# Editing a helical minibinder against a biotin-requiring enzyme

A leucine on a loop between two strands marks this site on a biotin-requiring enzyme from Schwartzia succinivorans. Threonines flank it, while a pair of valines and a charged patch lie further across the surface. The structures here are modelled, so every binding effect is a prediction rather than a measurement.

Target sequence: MRRIYLAAALLILTAAGGLLWRCMPVPVNAVVGGKVTWVIPKGSEVREGSELVRISTLTGGEIAAARSKTEGTVSEVCVREGDSIVSGAVVVRIDKK

Starting binder, 82 residues: NQEEAEERLLEVLLYMLEMFNEMGPRMPPETRARIAEEFLERALEALEKAEDISEEALQELEQEFLEAMTDAAWEAQLEEDD

Folding the sequences together gives this model.
């Protein structure tokens, strides 16, 4: 009789689906465009306000183009140093705590 | 020379204005007005000294203004998500 294994399998699949849905990384968008000078490493822990990407300015300075809105861990880095980005581009994804 | 220094200042001021236009629509109206007023005040001070303004002074002006703008834009992002 295999009914108990089928029920257990269904429960596991249902729980796994629910967990995957709730664990999706949160995108972070750049507030301004420019040439990327620094990007936070993948796997870094961040807090609200942590700088994720910096860009260069006309005079050779740097400003933060993106900051984390939440506490979490950097799960994906979508840009590299030297890339040009535009305002609103997704630059980093965060696994929310 | 004097003409080159004035052209550089204008170039930096125009860059700052372009950044303001890029980030400004996401800011609250009161914040936009405050930052615009600060920009005008600092720009007029810089224009009075255009012949003698150093590259360091231009960088400081640019940095302070852009940091204020990006901070304001990021704060606006926080409010939009909730």
């Amino acid at each position: 009789m295999r009914r108990i294994y089928l029920a257990a399998a269904l429960l596991i699949l249902t729980a796994a689906g629910g967990l995957l849905w709730r664990c999706m990384p949160v995108p972070v968008n750049a507030v301004v465009g420019g040439k990327v000078t620094w990007v936070i490493p993948k796997g870094s822990e961040v807090r609200e306000g942590s700088e994720l990407v910096r860009i260069s300015t006309l005079t050779g300075g740097e400003i933060a183009a993106a900051r984390s809105k939440t506490e979490g861990t950097v799960s994906e880095v979508c840009v590299r140093e030297g890339d040009s980005i535009v305002s609103g581009a997704v630059v980093v994804r965060i696994d929310k705590k | 020379n004097q003409e080159e220094a004035e052209e550089r200042l204008l170039e930096v001021l125009l860059y700052m204005l372009e950044m303001f236009n890029e980030m400004g629509p996401r800011m609250p109206p009161e914040t936009r007005a405050r930052i615009a007023e600060e920009f005008l005040e600092r720009a007029l001070e810089a224009l009075e000294k255009a012949e003698d303004i150093s590259e360091e002074a231009l960088q400081e002006l640019e940095q302070e203004f852009l940091e204020a703008m990006t901070d304001a834009a990021w704060e606006a992002q926080l409010e939009e998500d909730d």

The binder meets the target with helices 1 and 3. Each trial alters the working design, the best so far. Edited residues always belong to the binder, and the residues they touch belong to the target.

## E55L

Glu55, on helix 3, grazes Thr59. The predicted change in binding is negligible, and the edit is dropped. Leucine makes no lasting contact, although binder Trp74 gains a hydrogen bond to the Arg67 backbone. The acid appears dispensable.

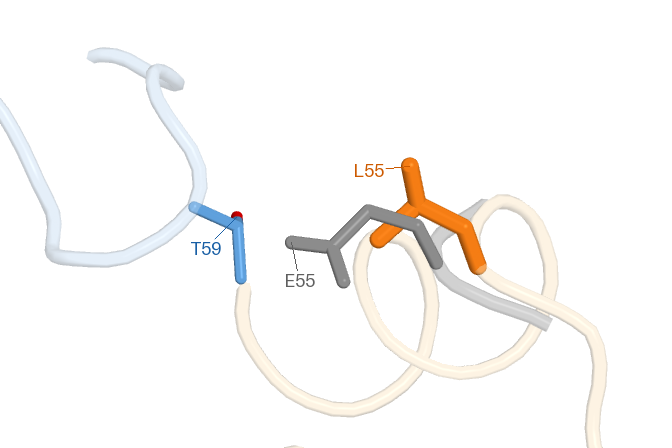
E55L beside Thr59, with the old side chain gray, the new one orange and target residues blue. Only one of the repeated predictions is pictured each time, with dashes for its possible hydrogen bonds; the description keeps to bonds found in a majority of the models.

## Y15F, E55R and L58R

Tyr15, on helix 1, rests against Thr57 and Leu58, while Glu55 and the binder's own Leu58 brush Thr59. The model estimates that these edits greatly diminish binding. No reliable pose emerges, so the lost hydroxyl cannot be separated from the added positive charges.

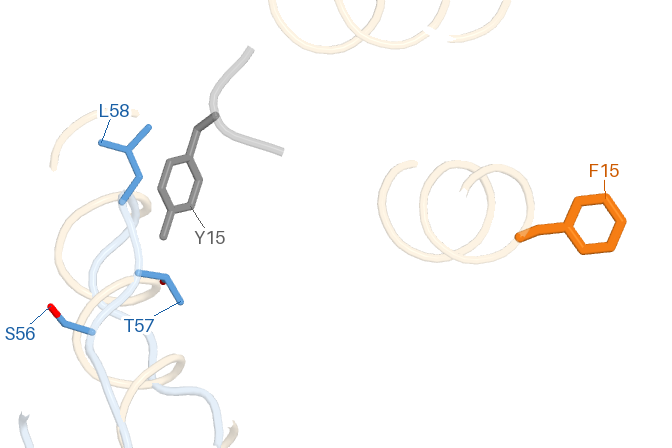
Y15F, overlaid on the earlier pose, with target Thr57 and Leu58.

## R8Q, Y15R, E55K and Q63N

Arg8, on helix 1, lightly touches Leu58 and Thr59. Tyr15 covers Thr57 and Leu58, Glu55 skims Thr59, and Gln63, on helix 3, hydrogen-bonds to the target's Glu62 backbone. The computed verdict is strongly detrimental. The binder finds no dependable placement, perhaps partly because arginine poorly replaces a flat ring against leucine.

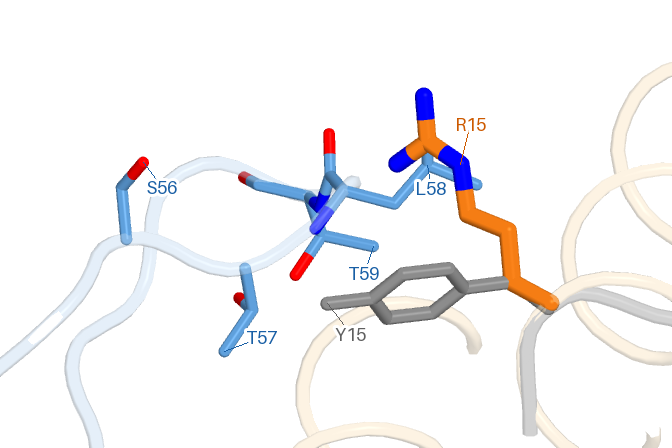
Y15R, overlaid on the earlier pose, with target Thr57, Leu58 and Thr59.

## Y15V

Only Tyr15, which lies against Thr57 and Leu58, changes here. The variant is predicted to be far looser than the working design, with no convincing pose. Valine is short and favors helices poorly, so it probably cannot supply the ring's reach and surface.

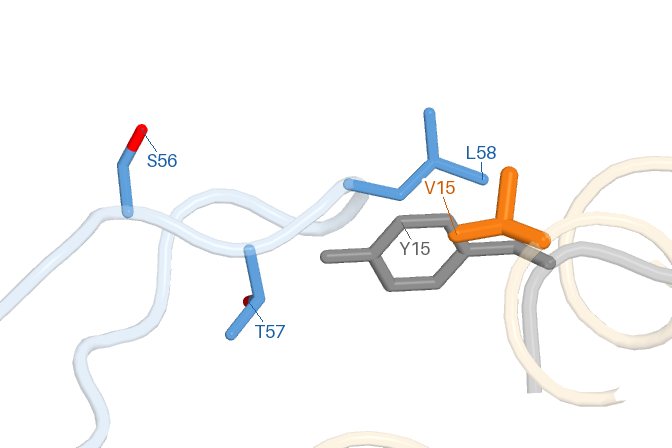
Y15V, overlaid on the earlier pose, with target Thr57 and Leu58.

## E11Q, M19W, E55K and A73N

On helix 1, Glu11 leans on Leu58 and Met19 grazes Val32. On helix 3, Glu55 brushes Thr59 and Ala73 meets Val31. Compared with the working design, these edits produce much looser modelled binding. The pose is uncertain; bulky tryptophan or polar asparagine might crowd the valines.

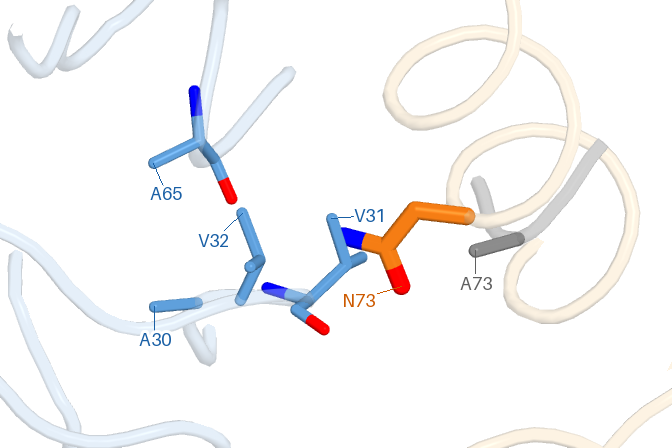
A73N, overlaid on the earlier pose, with target Val31 and Val32.

## R8L

Arg8 sits at the edge of the interface, just reaching Leu58 and Thr59. The prediction comes out worse, and the arginine stays. Leucine holds no contact, possibly because it is shorter, though so faint an interaction hardly explains the loss.

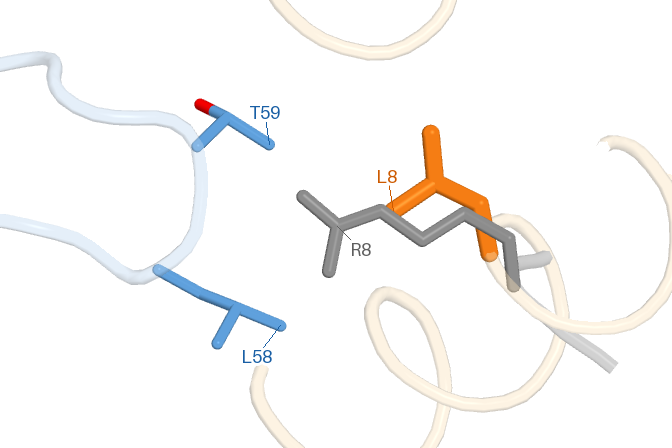
R8L near target Leu58 and Thr59.

## R8Q, E22D, T70N and W74Y

Arg8 skims Leu58 and Thr59. Glu22, on helix 1, touches Val32 and Ser87 and hydrogen-bonds to the Gly33 backbone. On helix 3, Thr70 meets Val31, and Trp74 lies over Glu48, Gly49 and Arg67. The predicted change is a large decrease in binding, with no settled pose. Aspartate may fall short of Gly33, but no edit can be singled out.

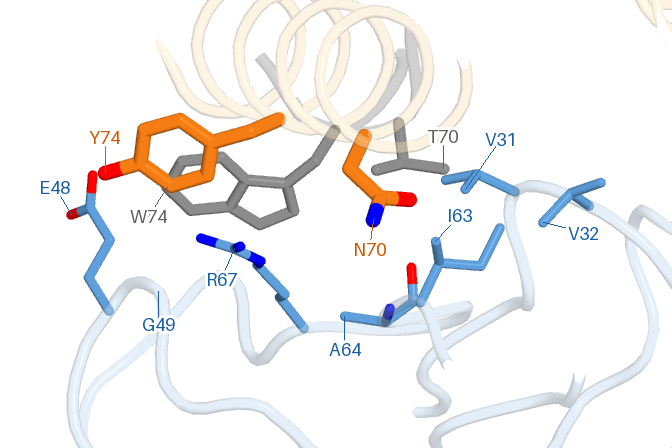
W74Y and T70N, overlaid on the earlier pose, with target Val31, Glu48 and Arg67.

## R8K, Y15R, E22L and D81E

Arg8 and Tyr15 face the Leu58 loop, Glu22 bonds to Gly33, and Asp81, late in helix 3, forms a salt bridge with Lys69. The model estimates sharply reduced binding and cannot place the binder reliably. Likely contributors are the missing ring and leucine's lack of a hydrogen-bonding side chain.

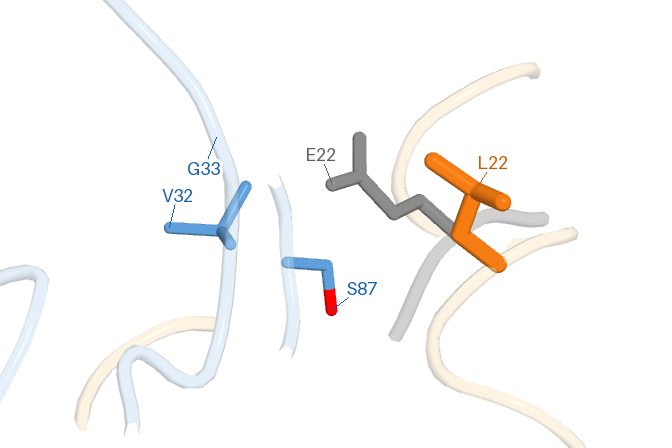
E22L, overlaid on the earlier pose, with target Val32, Gly33 and Ser87.

## E55K

This edit reverses the charge of Glu55, which only brushes Thr59. The computed verdict is detrimental, and the glutamate stays. Lysine makes no lasting contact, but neither does the tolerated leucine, so positive charge may be the difficulty.

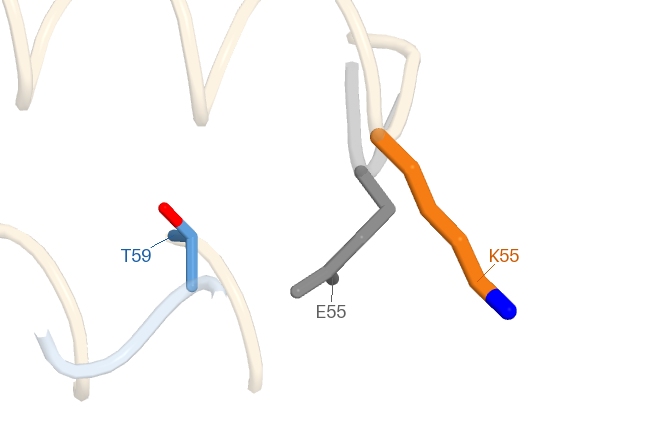
E55K near target Thr59.

## E55M, L58H, E62K and Q63G

Glu55 and binder Leu58 graze Thr59, and Gln63 bonds to the target's Glu62 backbone. Binder Glu62, on helix 3, hydrogen-bonds to Thr57, Thr59 and the backbone of Leu58 and Thr59. The variant is flagged as probably far looser than the working design. No trustworthy pose remains. Lysine cannot accept the hydrogen bonds a carboxylate does, and glycine may destabilize the helix.

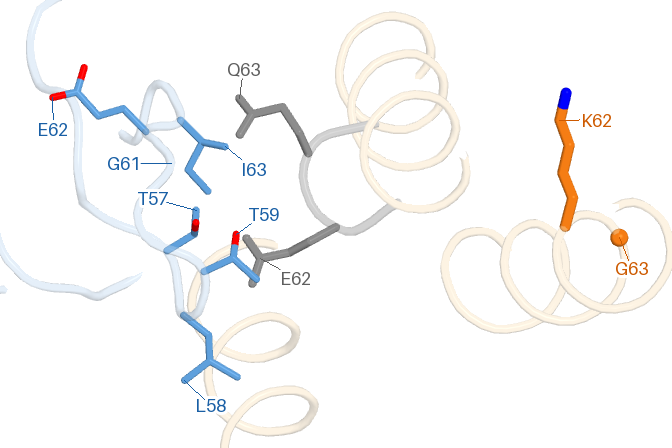
E62K and Q63G, overlaid on the earlier pose, with target Thr57, Thr59 and Glu62.

## V12G, Y15I and Q59L

Val12, on helix 1, lightly touches Leu58 and Thr59, Tyr15 covers Thr57 and Leu58, and Gln59, on helix 3, rests on Thr59. Against the working design, these edits give much weaker predicted binding and no clear pose. Isoleucine may share valine's shortcomings at position 15.

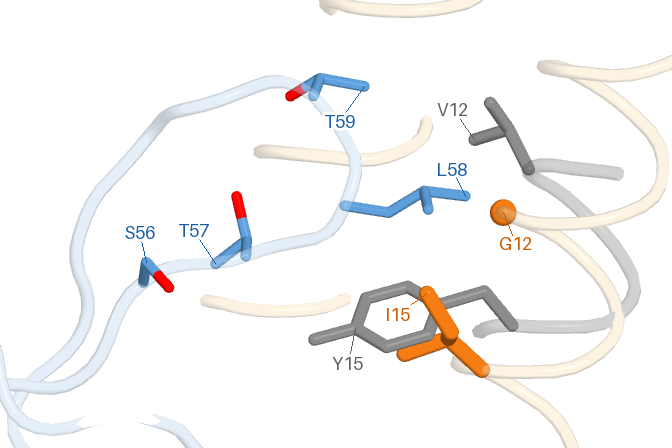
Y15I and V12G, overlaid on the earlier pose, with target Thr57, Leu58 and Thr59.

## E22K, E62I and L78V

Glu22 bonds to Gly33, binder Glu62 grips the Leu58 loop, and Leu78, on helix 3, contacts Glu48 and Lys69. The model's call is far worse, with the placement unresolved. Isoleucine plausibly leaves the loop's polar groups without a partner.

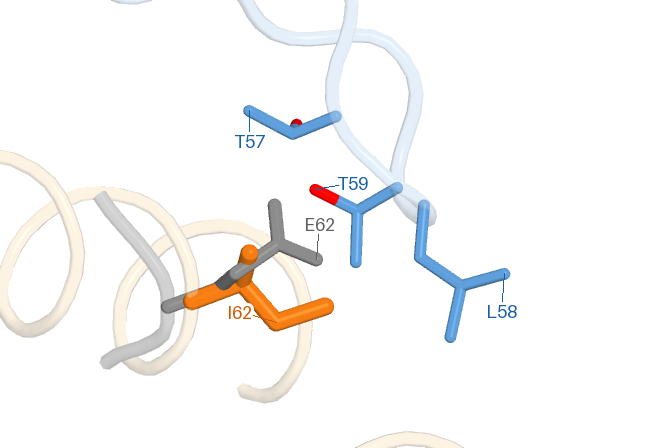
E62I, overlaid on the earlier pose, with target Thr57, Leu58 and Thr59.

## E11D, E22R, E62Q and T70D

Glu11 touches Leu58, Glu22 bonds to Gly33, binder Glu62 holds the threonine-flanked loop, and Thr70 meets Val31. The expected change in binding is a steep decrease, without a credible pose. Glutamine may accept hydrogen bonds less well than glutamate, and aspartate may suit a valine neighbor poorly.

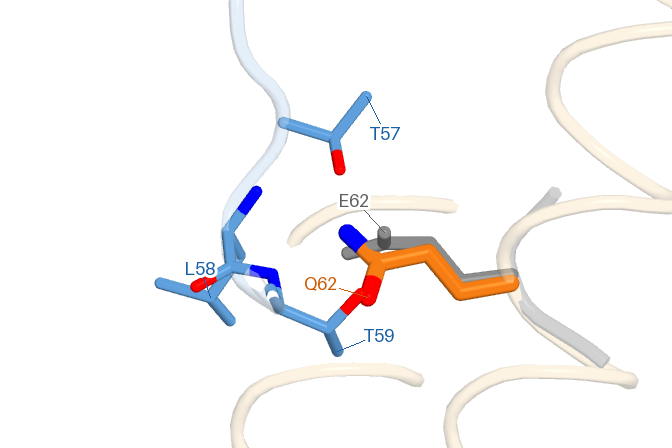
E62Q, overlaid on the earlier pose, with target Thr57, Leu58 and Thr59.

## W74F

Trp74 spans Glu48, Gly49 and Arg67. The model estimates that phenylalanine boosts binding, and this variant becomes the working design. The smaller ring keeps Arg67 and now lies against Val31, Ala64, Ala65 and Ala66. Binder Asp71 loses its salt bridge to Arg67, and binder Thr70 and Gln77 stop packing against Val31. A better fit on the nonpolar strand surface probably outweighs those losses.

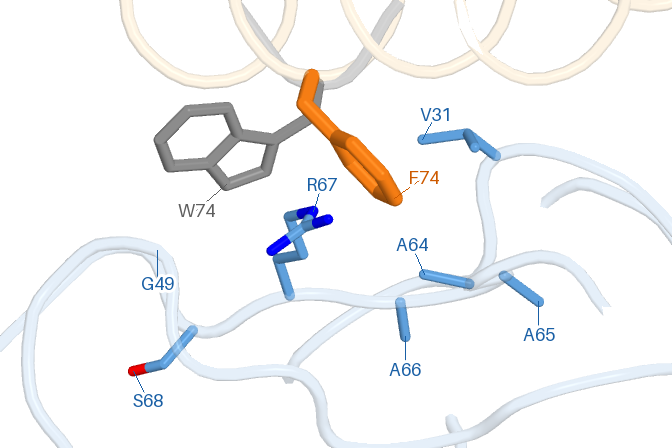
W74F with target Val31, Ala64, Ala65, Ala66 and Arg67.

## E22Q, M23A and A36G

Glu22 touches Val32 and Ser87 and bonds to Gly33, neighboring Met23 rests on Val32, and Ala36, on helix 2, has no regular contact. The computed verdict is beneficial, and all three edits are carried forward.

Gln22 keeps the Gly33 bond and adds one from its own backbone to Ser87. Ala23 only skims the valines, while binder Met19 settles onto Val32. Binder Gln59 and Gln77 lose hydrogen bonds to the backbone of Thr59 and Asn29, respectively. A smaller residue 23 may let helix 1 sit closer, but the credit cannot be divided.

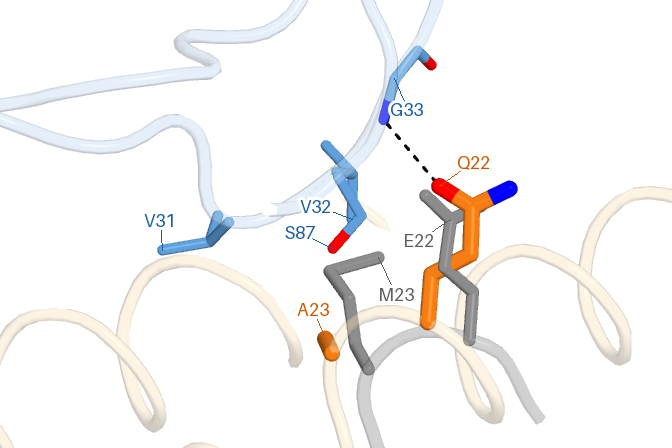
E22Q and M23A with target Val31, Val32, Gly33 and Ser87.

## R8Q, E11S, Q22M and E62A

Arg8 and Glu11 touch Leu58, Gln22 bonds to Gly33 and Ser87, and binder Glu62 holds the Leu58 loop. The variant is predicted to be much looser than the working design and has no reliable pose. Removing polar side chains at both 22 and 62 probably weakens separate anchors at once.

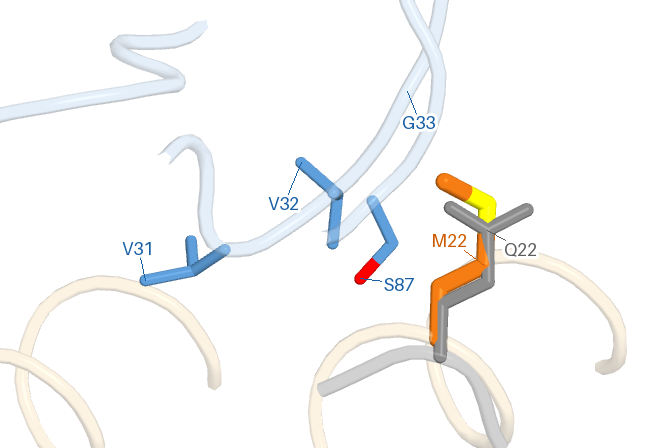
Q22M, overlaid on the earlier pose, with target Val32, Gly33 and Ser87.

## E6R, E7A, Q59K and E64D

Gln59 rests on Thr59, whereas Glu6 and Glu7 on helix 1 and Glu64 on helix 3 make no lasting contact. Compared with the working design, these edits produce tighter modelled binding, and all are kept. Lys59 retains the packing and hydrogen-bonds to the Thr59 backbone, while binder Glu62 adds packing against Thr57. The other new residues stay clear of the target. Lysine may secure the loop, though the binder's reduced negative charge could also matter.

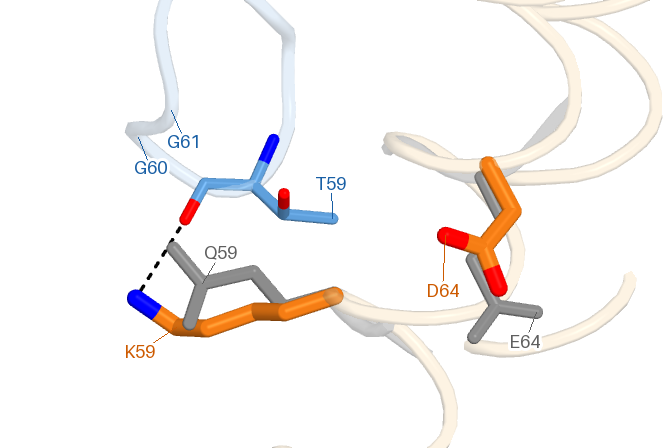
Q59K and E64D with target Thr59, Gly60 and Gly61.

## The resulting design

The best design combines W74F, E22Q, M23A, A36G, E6R, E7A, Q59K and E64D. It is predicted to bind far better than the start, with a confidently modelled interface.

Final binder: NQEEARARLLEVLLYMLEMFNQAGPRMPPETRARIGEEFLERALEALEKAEDISEEALKELEQDFLEAMTDAAFEAQLEEDD

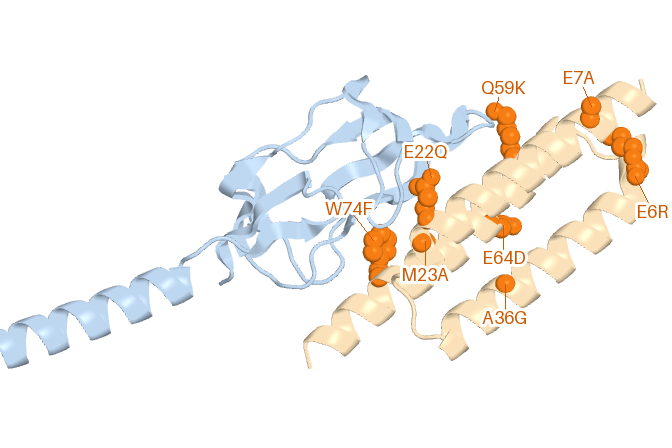
The whole final complex, with the target pale blue, the binder pale orange and side chains that differ from the start as orange spheres.

## What the target wants

At the target's Leu58 loop, the predictions favor tyrosine at binder position 15, arginine at 8 and a hydrogen-bond-accepting glutamate at 62, supported by Glu11, Lys59, Gln63 and Leu66. The case for binder Glu62 rests on its contacts and on combined edits only.

Around target Val32, Gly33 and Ser87, they favor glutamine at 22 together with a small residue at 23 and methionine at 19. In the final model, binder Arg26 also bonds to Ser87. Target Val31 and the alanine stretch suit phenylalanine at 74, with compact Thr70 and Ala73 alongside, while target Lys69 pairs with Leu78 and an acidic Asp81.

The predictions most clearly disfavor valine at 15, and also leucine at 8 and lysine at 55. Less certainly, they warn against removing the hydrogen-bonding groups at 22 and 62.